Q: The target is UPF0102 protein CTC_01256 from Clostridium tetani, and the starting design is a 93-residue minibinder.

Target: MNSYNKQIGNIGEAVAENYLIQNGYIILDRNFSCRVGEIDIIGKDGDIISFLEVKSRYGNLYGSPGESVNFAKQYKIYKTAQLYILKKKLNRFYFRFDVIEIIFNNYNDDYSIRLIKDAFQL

Starting design: MEEGTKRAEVGNTVVIFNYTIDVESEKANVRADTYRRVDGEETLVEEQDFFLTNPSRFNVGRVFRTRGDLVAYFRREVLFFIDLVLEEAEDEQ

In silico complex, binder last:
């Protein structure tokens, strides 16, 4: 991965976290990883535990919705979430998989954030 | 602080825009809430926020005689942006 993509990913995760807090989420964990996969942000949206994938890029702010998380990635997120739930003893909560998409404008400081709750189910 | 709303409807899709303009900070926010009509029910399907900066800062030499003129200019730019968002949504339907 080139340094340009790594930089935008790091900025995107920081922007996503701040946006989620402003929208009432409580952040539980960041960059949780294990042998089977990783999850960018884990938060609490009311009584729901949200496992979030952060997607960030430069592009057209008013274009098409972002791409879906592919099936292989969904499965890895699901398995990683199961381990997190067991490790943190969160069995009594409902959980959900969310996607947050951040698009930065190439020409100025404009950006957009799209929060897709319940983006996929397994 | 200036605020506004705009409702648009294309087929079974309804988008409600709520925007705010803060001229002092030279920023605007446009919130787009998209609803889909399915079997007579409108369900929120997408939430998007746009964080916009005053476009005049990229237009060297532009001078506004009054605060009111600057507000009017920025408001026009925000409304134009909303129209662009709607055009993209319609083209993809």

How does this design sit on the target?

A: Its fourth strand pairs with a target strand, with backbone hydrogen bonds from binder Glu47, Asp49 and Phe51 to target Leu115, Ile113 and Tyr111. Asp49 and Phe51 also meet Tyr19 on a target helix, while binder Glu46 and Gln48 engage target Arg114. The end of the binder's strand and the following loop touch the target's Asn108 to Asp110 loop, and the binder's helix rests against target Tyr62. All structures and outcomes here are computed predictions, with no experimental test behind them.

Q: Each variant is compared with the incumbent, the best design so far. What happens when the binder takes serine 25 to arginine, phenylalanine 51 to leucine and leucine 84 to isoleucine?

A: Predicted affinity is lower than for the starting design. There, binder Phe51 lies against target Tyr19, Tyr111 and Ile113, binder Leu84 meets target Tyr62, and Ser25 sits in a loop with no lasting contact. The variant cannot be placed reliably, so its contacts are unknown, and no single mutation can be blamed.

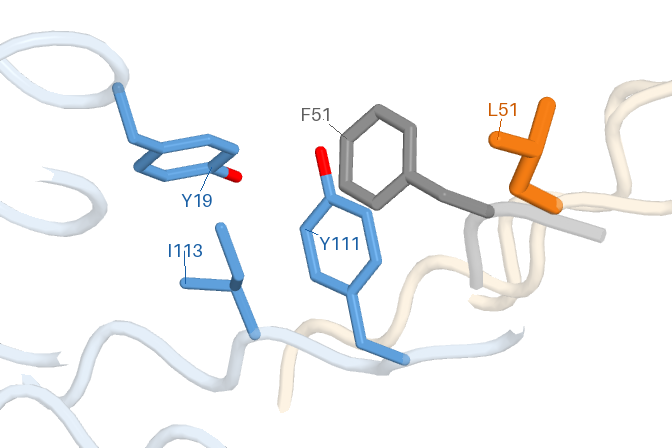
Phenylalanine 51 to leucine overlaid on the earlier pose, with the old side chain gray, the new one orange, and target Tyr19, Tyr111 and Ile113 blue. Each close-up shows one of several predicted models, with close polar atoms joined by dashes; some don't hold up in repeat predictions, and the text doesn't count them.

Q: What about phenylalanine 50 to arginine?

A: This is a large predicted gain, and the variant becomes the incumbent. On the pairing strand, Phe50 lies against target Leu61 and Ser112. Arg50 contacts target Leu61 and Tyr62 and hydrogen-bonds to the Leu61 backbone, which suggests that this loop suits a long side chain ending in a donor. Binder Val45 gains a backbone bond to target Lys117 and binder Glu77 a hydrogen bond to Tyr62, although some other helix contacts disappear.

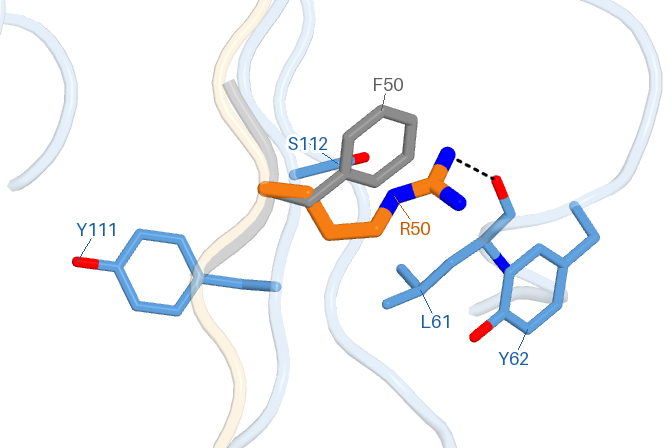
Phenylalanine 50 to arginine, with target Leu61, Tyr62, Tyr111 and Ser112.

Q: And arginine 31 to tyrosine?

A: It is expected to reduce affinity sharply. From the binder's third strand, Arg31 hydrogen-bonds to Tyr19 and Asn23 on the target helix. No dependable pose emerges with tyrosine, but a rigid ring plausibly lacks the reach and bonding options of arginine.

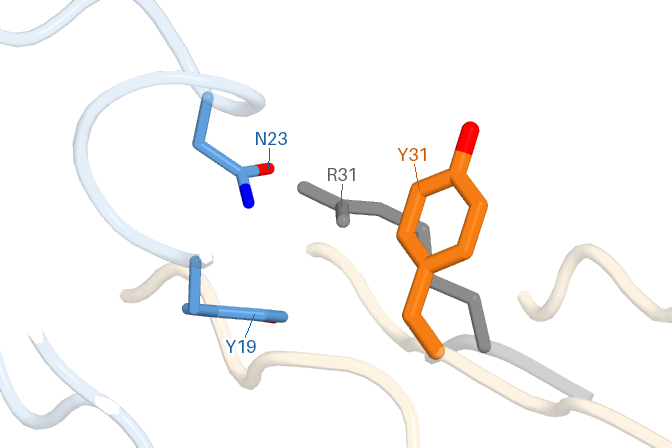
Arginine 31 to tyrosine overlaid on the earlier pose, with target Tyr19 and Asn23.

Q: How does leucine 52 to valine fare?

A: It scores below the incumbent. Both side chains only graze target Asp110 from the pairing strand, so the contacts do not explain the difference.

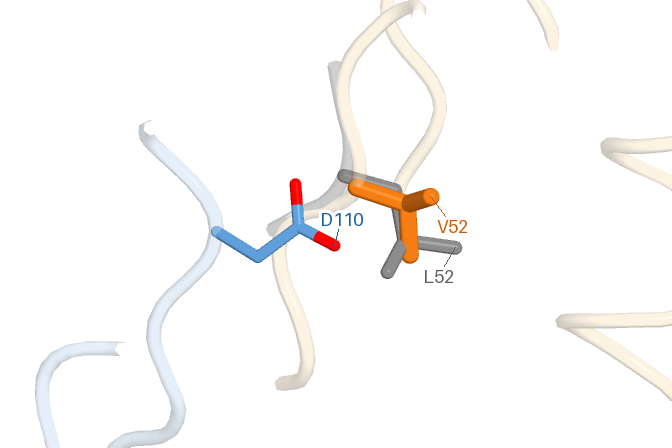
Leucine 52 to valine, beside target Asp110.

Q: What of glutamine 48 to arginine, threonine 53 to arginine and phenylalanine 58 to tyrosine?

A: Together they are predicted to be harmful. Binder Gln48 hydrogen-bonds to target Arg114, whereas Arg48 puts a second positive charge beside it. Arg53 keeps the backbone bond to target Asp110 but loses threonine's side-chain bond, and in the binder's loop the ring at 58 shifts from target Asn108 and Asp109 to Tyr107 and Asn108. Repulsion and the lost bonds are plausible causes, though neither is isolated.

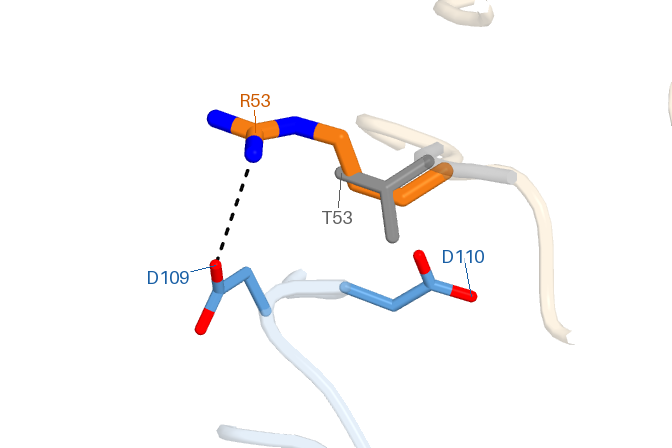
Threonine 53 to arginine, with target Asp109 and Asp110.

Q: Suppose the mutations are leucine 44 to tyrosine, aspartate 49 to alanine and phenylalanine 80 to isoleucine?

A: Predicted affinity is much lower. Binder Tyr44 makes fuller contact with target Lys117 than leucine does, and Ile80 still meets target Tyr62. Ala49 keeps the backbone bond to target Ile113 but gives up aspartate's hydrogen bond and packing with target Tyr19. Binder Glu47 picks up that tyrosine, while Arg31 lets go of it and Val45 loses its backbone pairing. Shortening residue 49 may drive this rearrangement, but the other mutations could contribute.

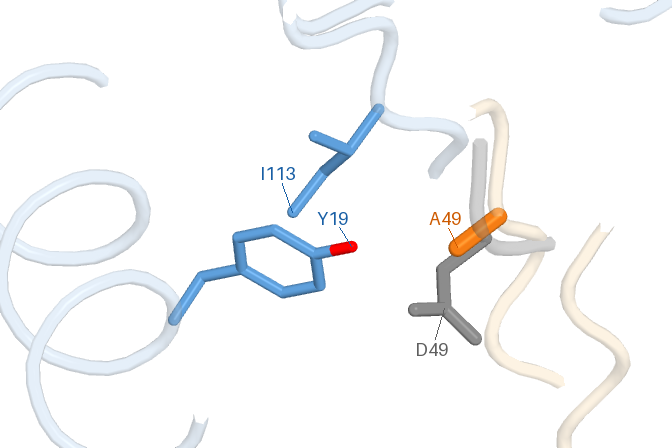
Aspartate 49 to alanine, with target Tyr19 and Ile113.

Q: What do glutamate 47 to lysine, glutamine 48 to phenylalanine and arginine 50 to glutamate do?

A: They bring a large predicted loss, with no trustworthy pose. In the incumbent these side chains form a salt bridge to target Lys117, a hydrogen bond to target Arg114 and another to the backbone of target Leu61, respectively. Lysine could repel Lys117, and neither phenylalanine nor glutamate offers the bonding group it replaces, so several contacts may fail together.

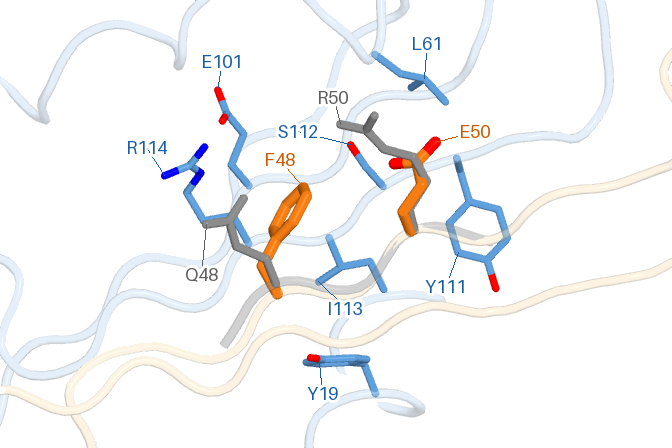
Arginine 50 to glutamate and glutamine 48 to phenylalanine overlaid on the earlier pose, with target residues including Leu61, Ser112 and Arg114.

Q: And glutamate 47 to isoleucine?

A: This is expected to enhance affinity greatly, and Ile47 joins Arg50 in the incumbent. It keeps both the backbone bond and the packing with target Leu115, while the salt bridge to target Lys117 goes, as does binder Arg31's bond to target Tyr19. No new contact accounts for the gain. Isoleucine branches at its beta carbon, which tends to favor strands, and it may also be a better nonpolar partner for Leu115.

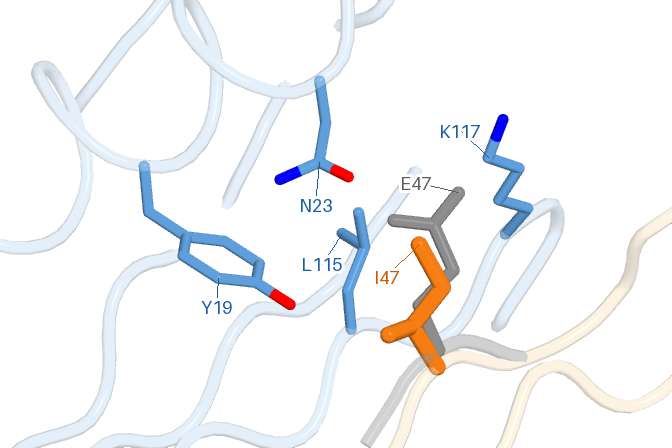
Glutamate 47 to isoleucine, with target Tyr19, Asn23, Leu115 and Lys117.

Q: What does phenylalanine 58 to tyrosine do alone?

A: Predicted affinity is about the same, so the incumbent stays. The ring trades target Asn108 and Asp109 for Tyr107, apparently an even exchange along that loop.

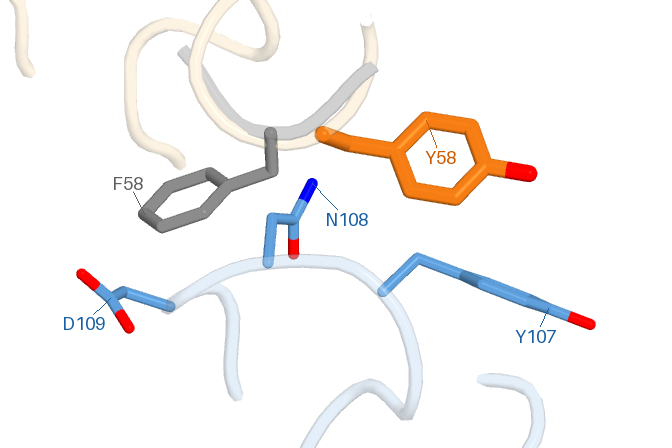
Phenylalanine 58 to tyrosine, with target Tyr107, Asn108 and Asp109.

Q: How about glutamate 46 to tryptophan?

A: That mutation is predicted to be harmful. Binder Glu46 lies against target Arg114 and Ile116 and forms a salt bridge with the arginine. Tryptophan retains only the Ile116 contact, suggesting that a complementary charge is worth more here than a large nonpolar surface.

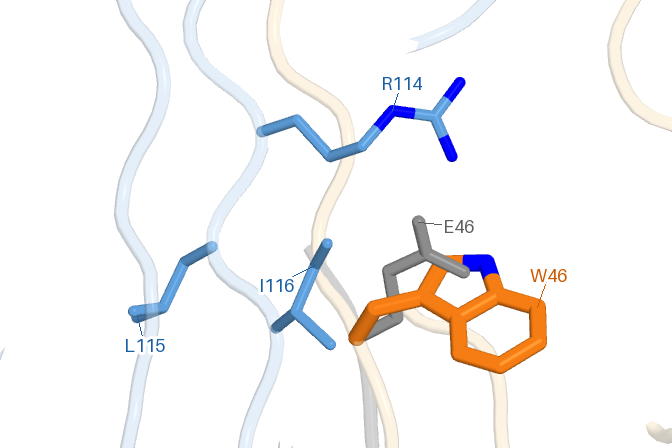
Glutamate 46 to tryptophan, with target Arg114, Leu115 and Ile116.

Q: And isoleucine 47 to glutamine?

A: The variant scores below the incumbent. Gln47 keeps the contacts with target Leu115 and adds a hydrogen bond to target Asn23, but binder Phe51 comes away from target Tyr19. As with glutamate, an extra polar contact from a long, flexible side chain seems not to make up for isoleucine's shape.

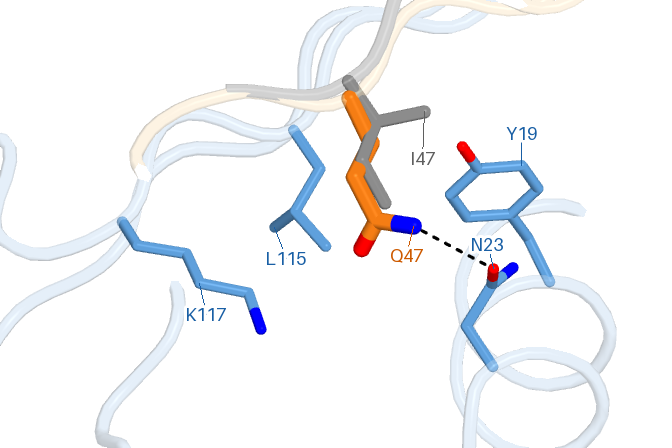
Isoleucine 47 to glutamine, with target Tyr19, Asn23, Leu115 and Lys117.

Q: What follows from valine 45 to leucine, phenylalanine 51 to leucine and leucine 52 to arginine?

A: The result is a predicted loss. Binder residue 45 keeps its backbone bond to target Lys117. Arg52 reaches target Leu61 and hydrogen-bonds to target Tyr62, where leucine makes only glancing contact. Leu51, however, holds target Tyr111 while losing Tyr19 and Ile113, which may outweigh what the arginine adds.

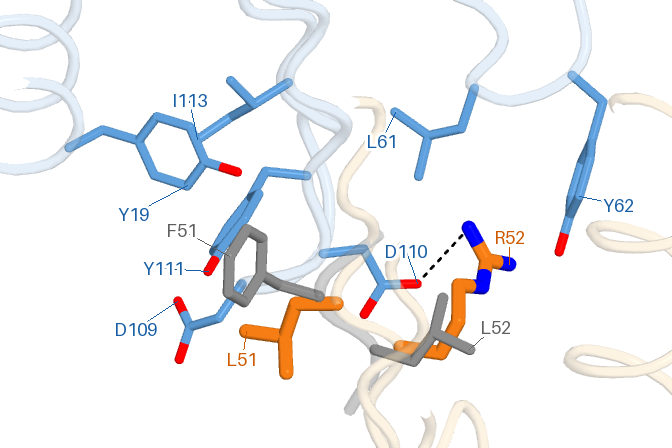
Phenylalanine 51 to leucine and leucine 52 to arginine, with target residues including Tyr19, Leu61, Tyr62, Tyr111 and Ile113.

Q: What about glutamine 48 to tryptophan?

A: It is predicted to be harmless but no improvement, and is not kept. Trp48 still lies against target Arg114, without glutamine's hydrogen bond, and binder Phe51 loses contact with target Tyr19. A broad aromatic face against arginine may compensate.

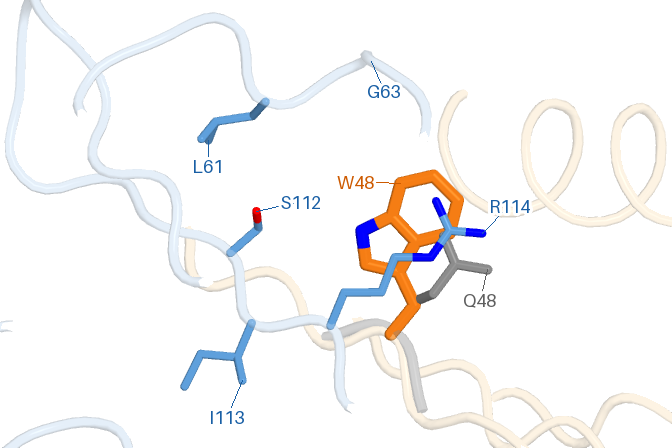
Glutamine 48 to tryptophan, with target residues including Leu61, Ser112 and Arg114.

Q: And phenylalanine 51 to leucine by itself?

A: It is expected to reduce affinity. The backbone bond and packing with target Tyr111 survive, but contact with target Tyr19 and Ile113 does not. The phenyl ring appears to bridge the target's strand and helix in a way the smaller leucine cannot. This mutation may therefore contribute to the losses of both earlier combinations containing it.

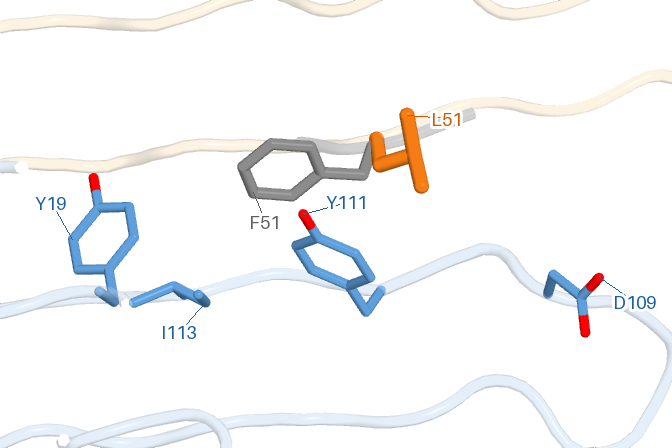
Phenylalanine 51 to leucine, with target Tyr19, Asp109, Tyr111 and Ile113.

Q: How do arginine 50 to proline, phenylalanine 58 to valine and glutamate 77 to proline fare?

A: This variant scores far below the incumbent, and its placement is uncertain. The original side chains bond to the backbone of target Leu61, rest on target Asn108 and Asp109, and bond to target Tyr62, respectively. Proline lacks a backbone amide hydrogen and restricts the chain, so placing it in both the pairing strand and the helix may also distort the binder itself.

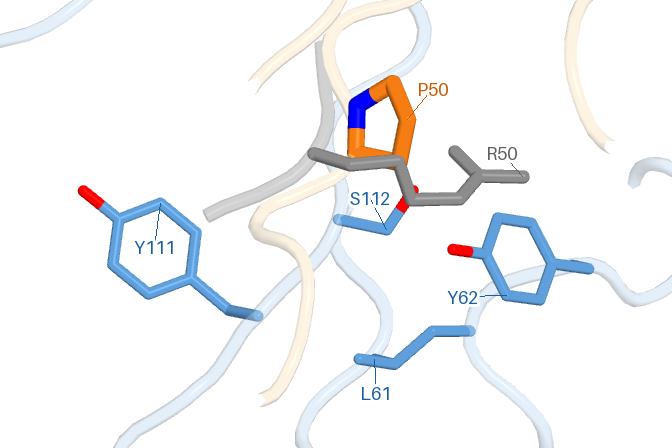
Arginine 50 to proline, with target Leu61, Tyr62, Tyr111 and Ser112.

Q: What of isoleucine 47 to threonine, glutamate 77 to methionine and leucine 84 to lysine?

A: Predicted affinity is essentially unchanged, and the incumbent stands. Thr47 keeps the backbone bond to target Leu115 but swaps packing there for a hydrogen bond to target Tyr19, which regains binder Arg31 and loses binder Phe51. On the binder's helix, Met77 and Lys84 only brush target Tyr62, replacing a hydrogen bond and firmer packing. Threonine is beta-branched like isoleucine, which fits a shape preference at 47, though opposing effects could be cancelling.

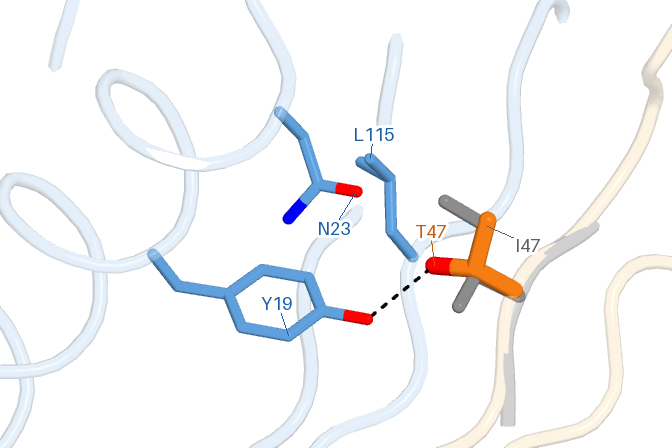
Isoleucine 47 to threonine, with target Tyr19, Asn23 and Leu115.

Q: And glutamate 41 to valine, phenylalanine 58 to tyrosine and leucine 84 to lysine?

A: The combination is predicted to be helpful, and all three mutations enter the incumbent. Here Tyr58 stays against target Asn108 and Asp109 and adds a hydrogen bond to Asp109. Lys84 has less contact with target Tyr62 than leucine, and binder residue 41 has no persistent target contact either way, though valine may suit its strand. Since Tyr58 alone makes no clear difference, the credit belongs to the set.

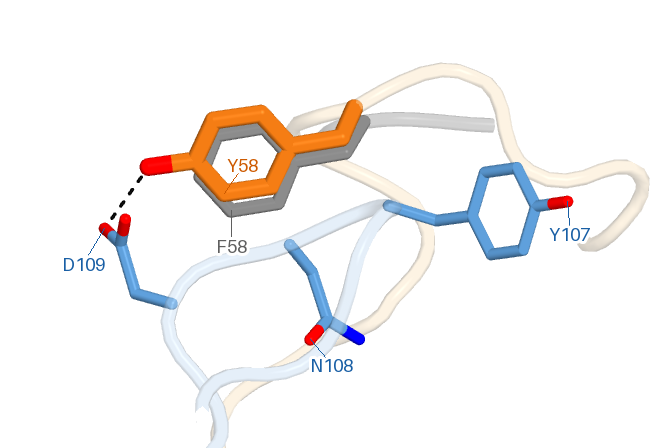
Phenylalanine 58 to tyrosine, with target Tyr107, Asn108 and Asp109.

Q: What does leucine 52 to methionine do?

A: It scores about level with the incumbent, so leucine stays. Methionine touches target Asp110 more lightly, and binder Arg50 moves its hydrogen bond from the backbone of target Leu61 to target Tyr62. The two arrangements seem comparable.

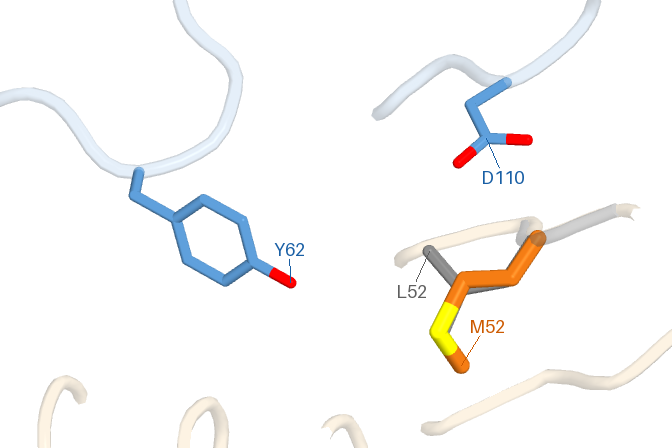
Leucine 52 to methionine, with target Tyr62 and Asp110.

Q: How about isoleucine 47 to glutamine, glutamine 48 to leucine and lysine 84 to isoleucine?

A: Predicted affinity is lower. Gln47 again bonds to target Asn23 while binder Phe51 loses target Tyr19. Leu48 touches target Arg114 without the hydrogen bond, and residue 84 only skims target Tyr62 in either form. The result agrees with that for Gln47 alone, although the other mutations may share in it.

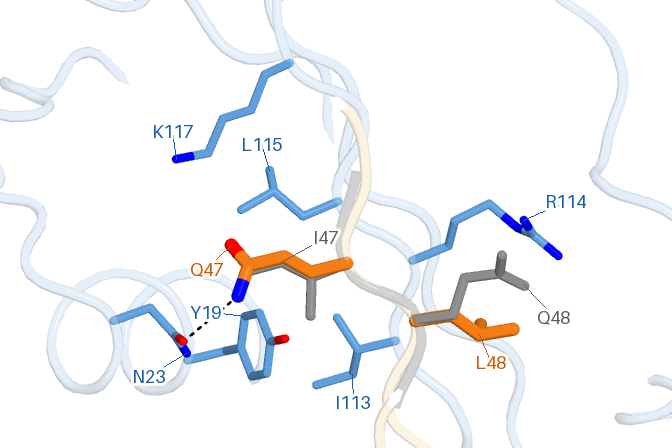
Isoleucine 47 to glutamine and glutamine 48 to leucine, with target residues including Tyr19, Asn23, Arg114 and Leu115.

Q: Which design is best overall?

A: The one carrying Val41, Ile47, Arg50, Tyr58 and Lys84. It scores far above the starting design, and its interface is predicted with confidence.

Its sequence: MEEGTKRAEVGNTVVIFNYTIDVESEKANVRADTYRRVDGVETLVEIQDRFLTNPSRYNVGRVFRTRGDLVAYFRREVLFFIDKVLEEAEDEQ

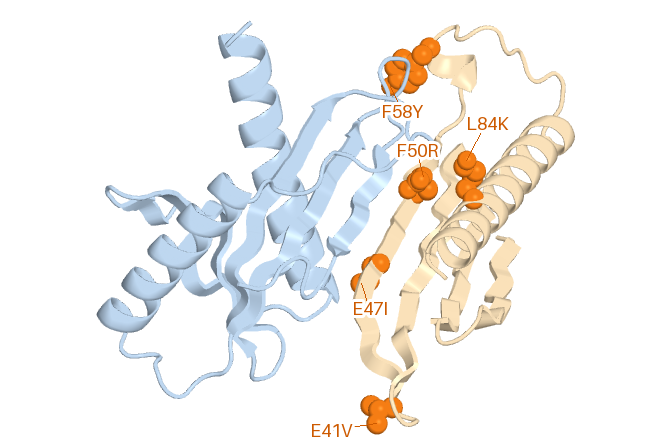
The whole final complex, with the target pale blue, the binder pale orange and side chains that differ from the start as orange spheres.

Q: What does this target want from a binder?

A: The predictions favor a strand whose residues 45, 47, 49 and 51 pair with target Lys117, Leu115, Ile113 and Tyr111. The clearest side-chain preferences are isoleucine at 47 against target Leu115, arginine at 50 reaching the target's Leu61 loop, and phenylalanine at 51 spanning target Tyr19, Tyr111 and Ile113. They also favor glutamate at 46 beside target Arg114 and arginine at 31 near target Asn23. Support for binder Asp49, Thr53 and Tyr58 as hydrogen-bonding partners comes only from combined mutations. Binder position 48 tolerates tryptophan, and 52 tolerates methionine.

The predictions argue against long polar side chains at binder position 47, leucine at 51, valine at 52, tyrosine at 31 and tryptophan at 46. With less certainty, they also discourage a positive charge beside target Arg114, a negative one at binder position 50, and proline in the binder's pairing strand or helix.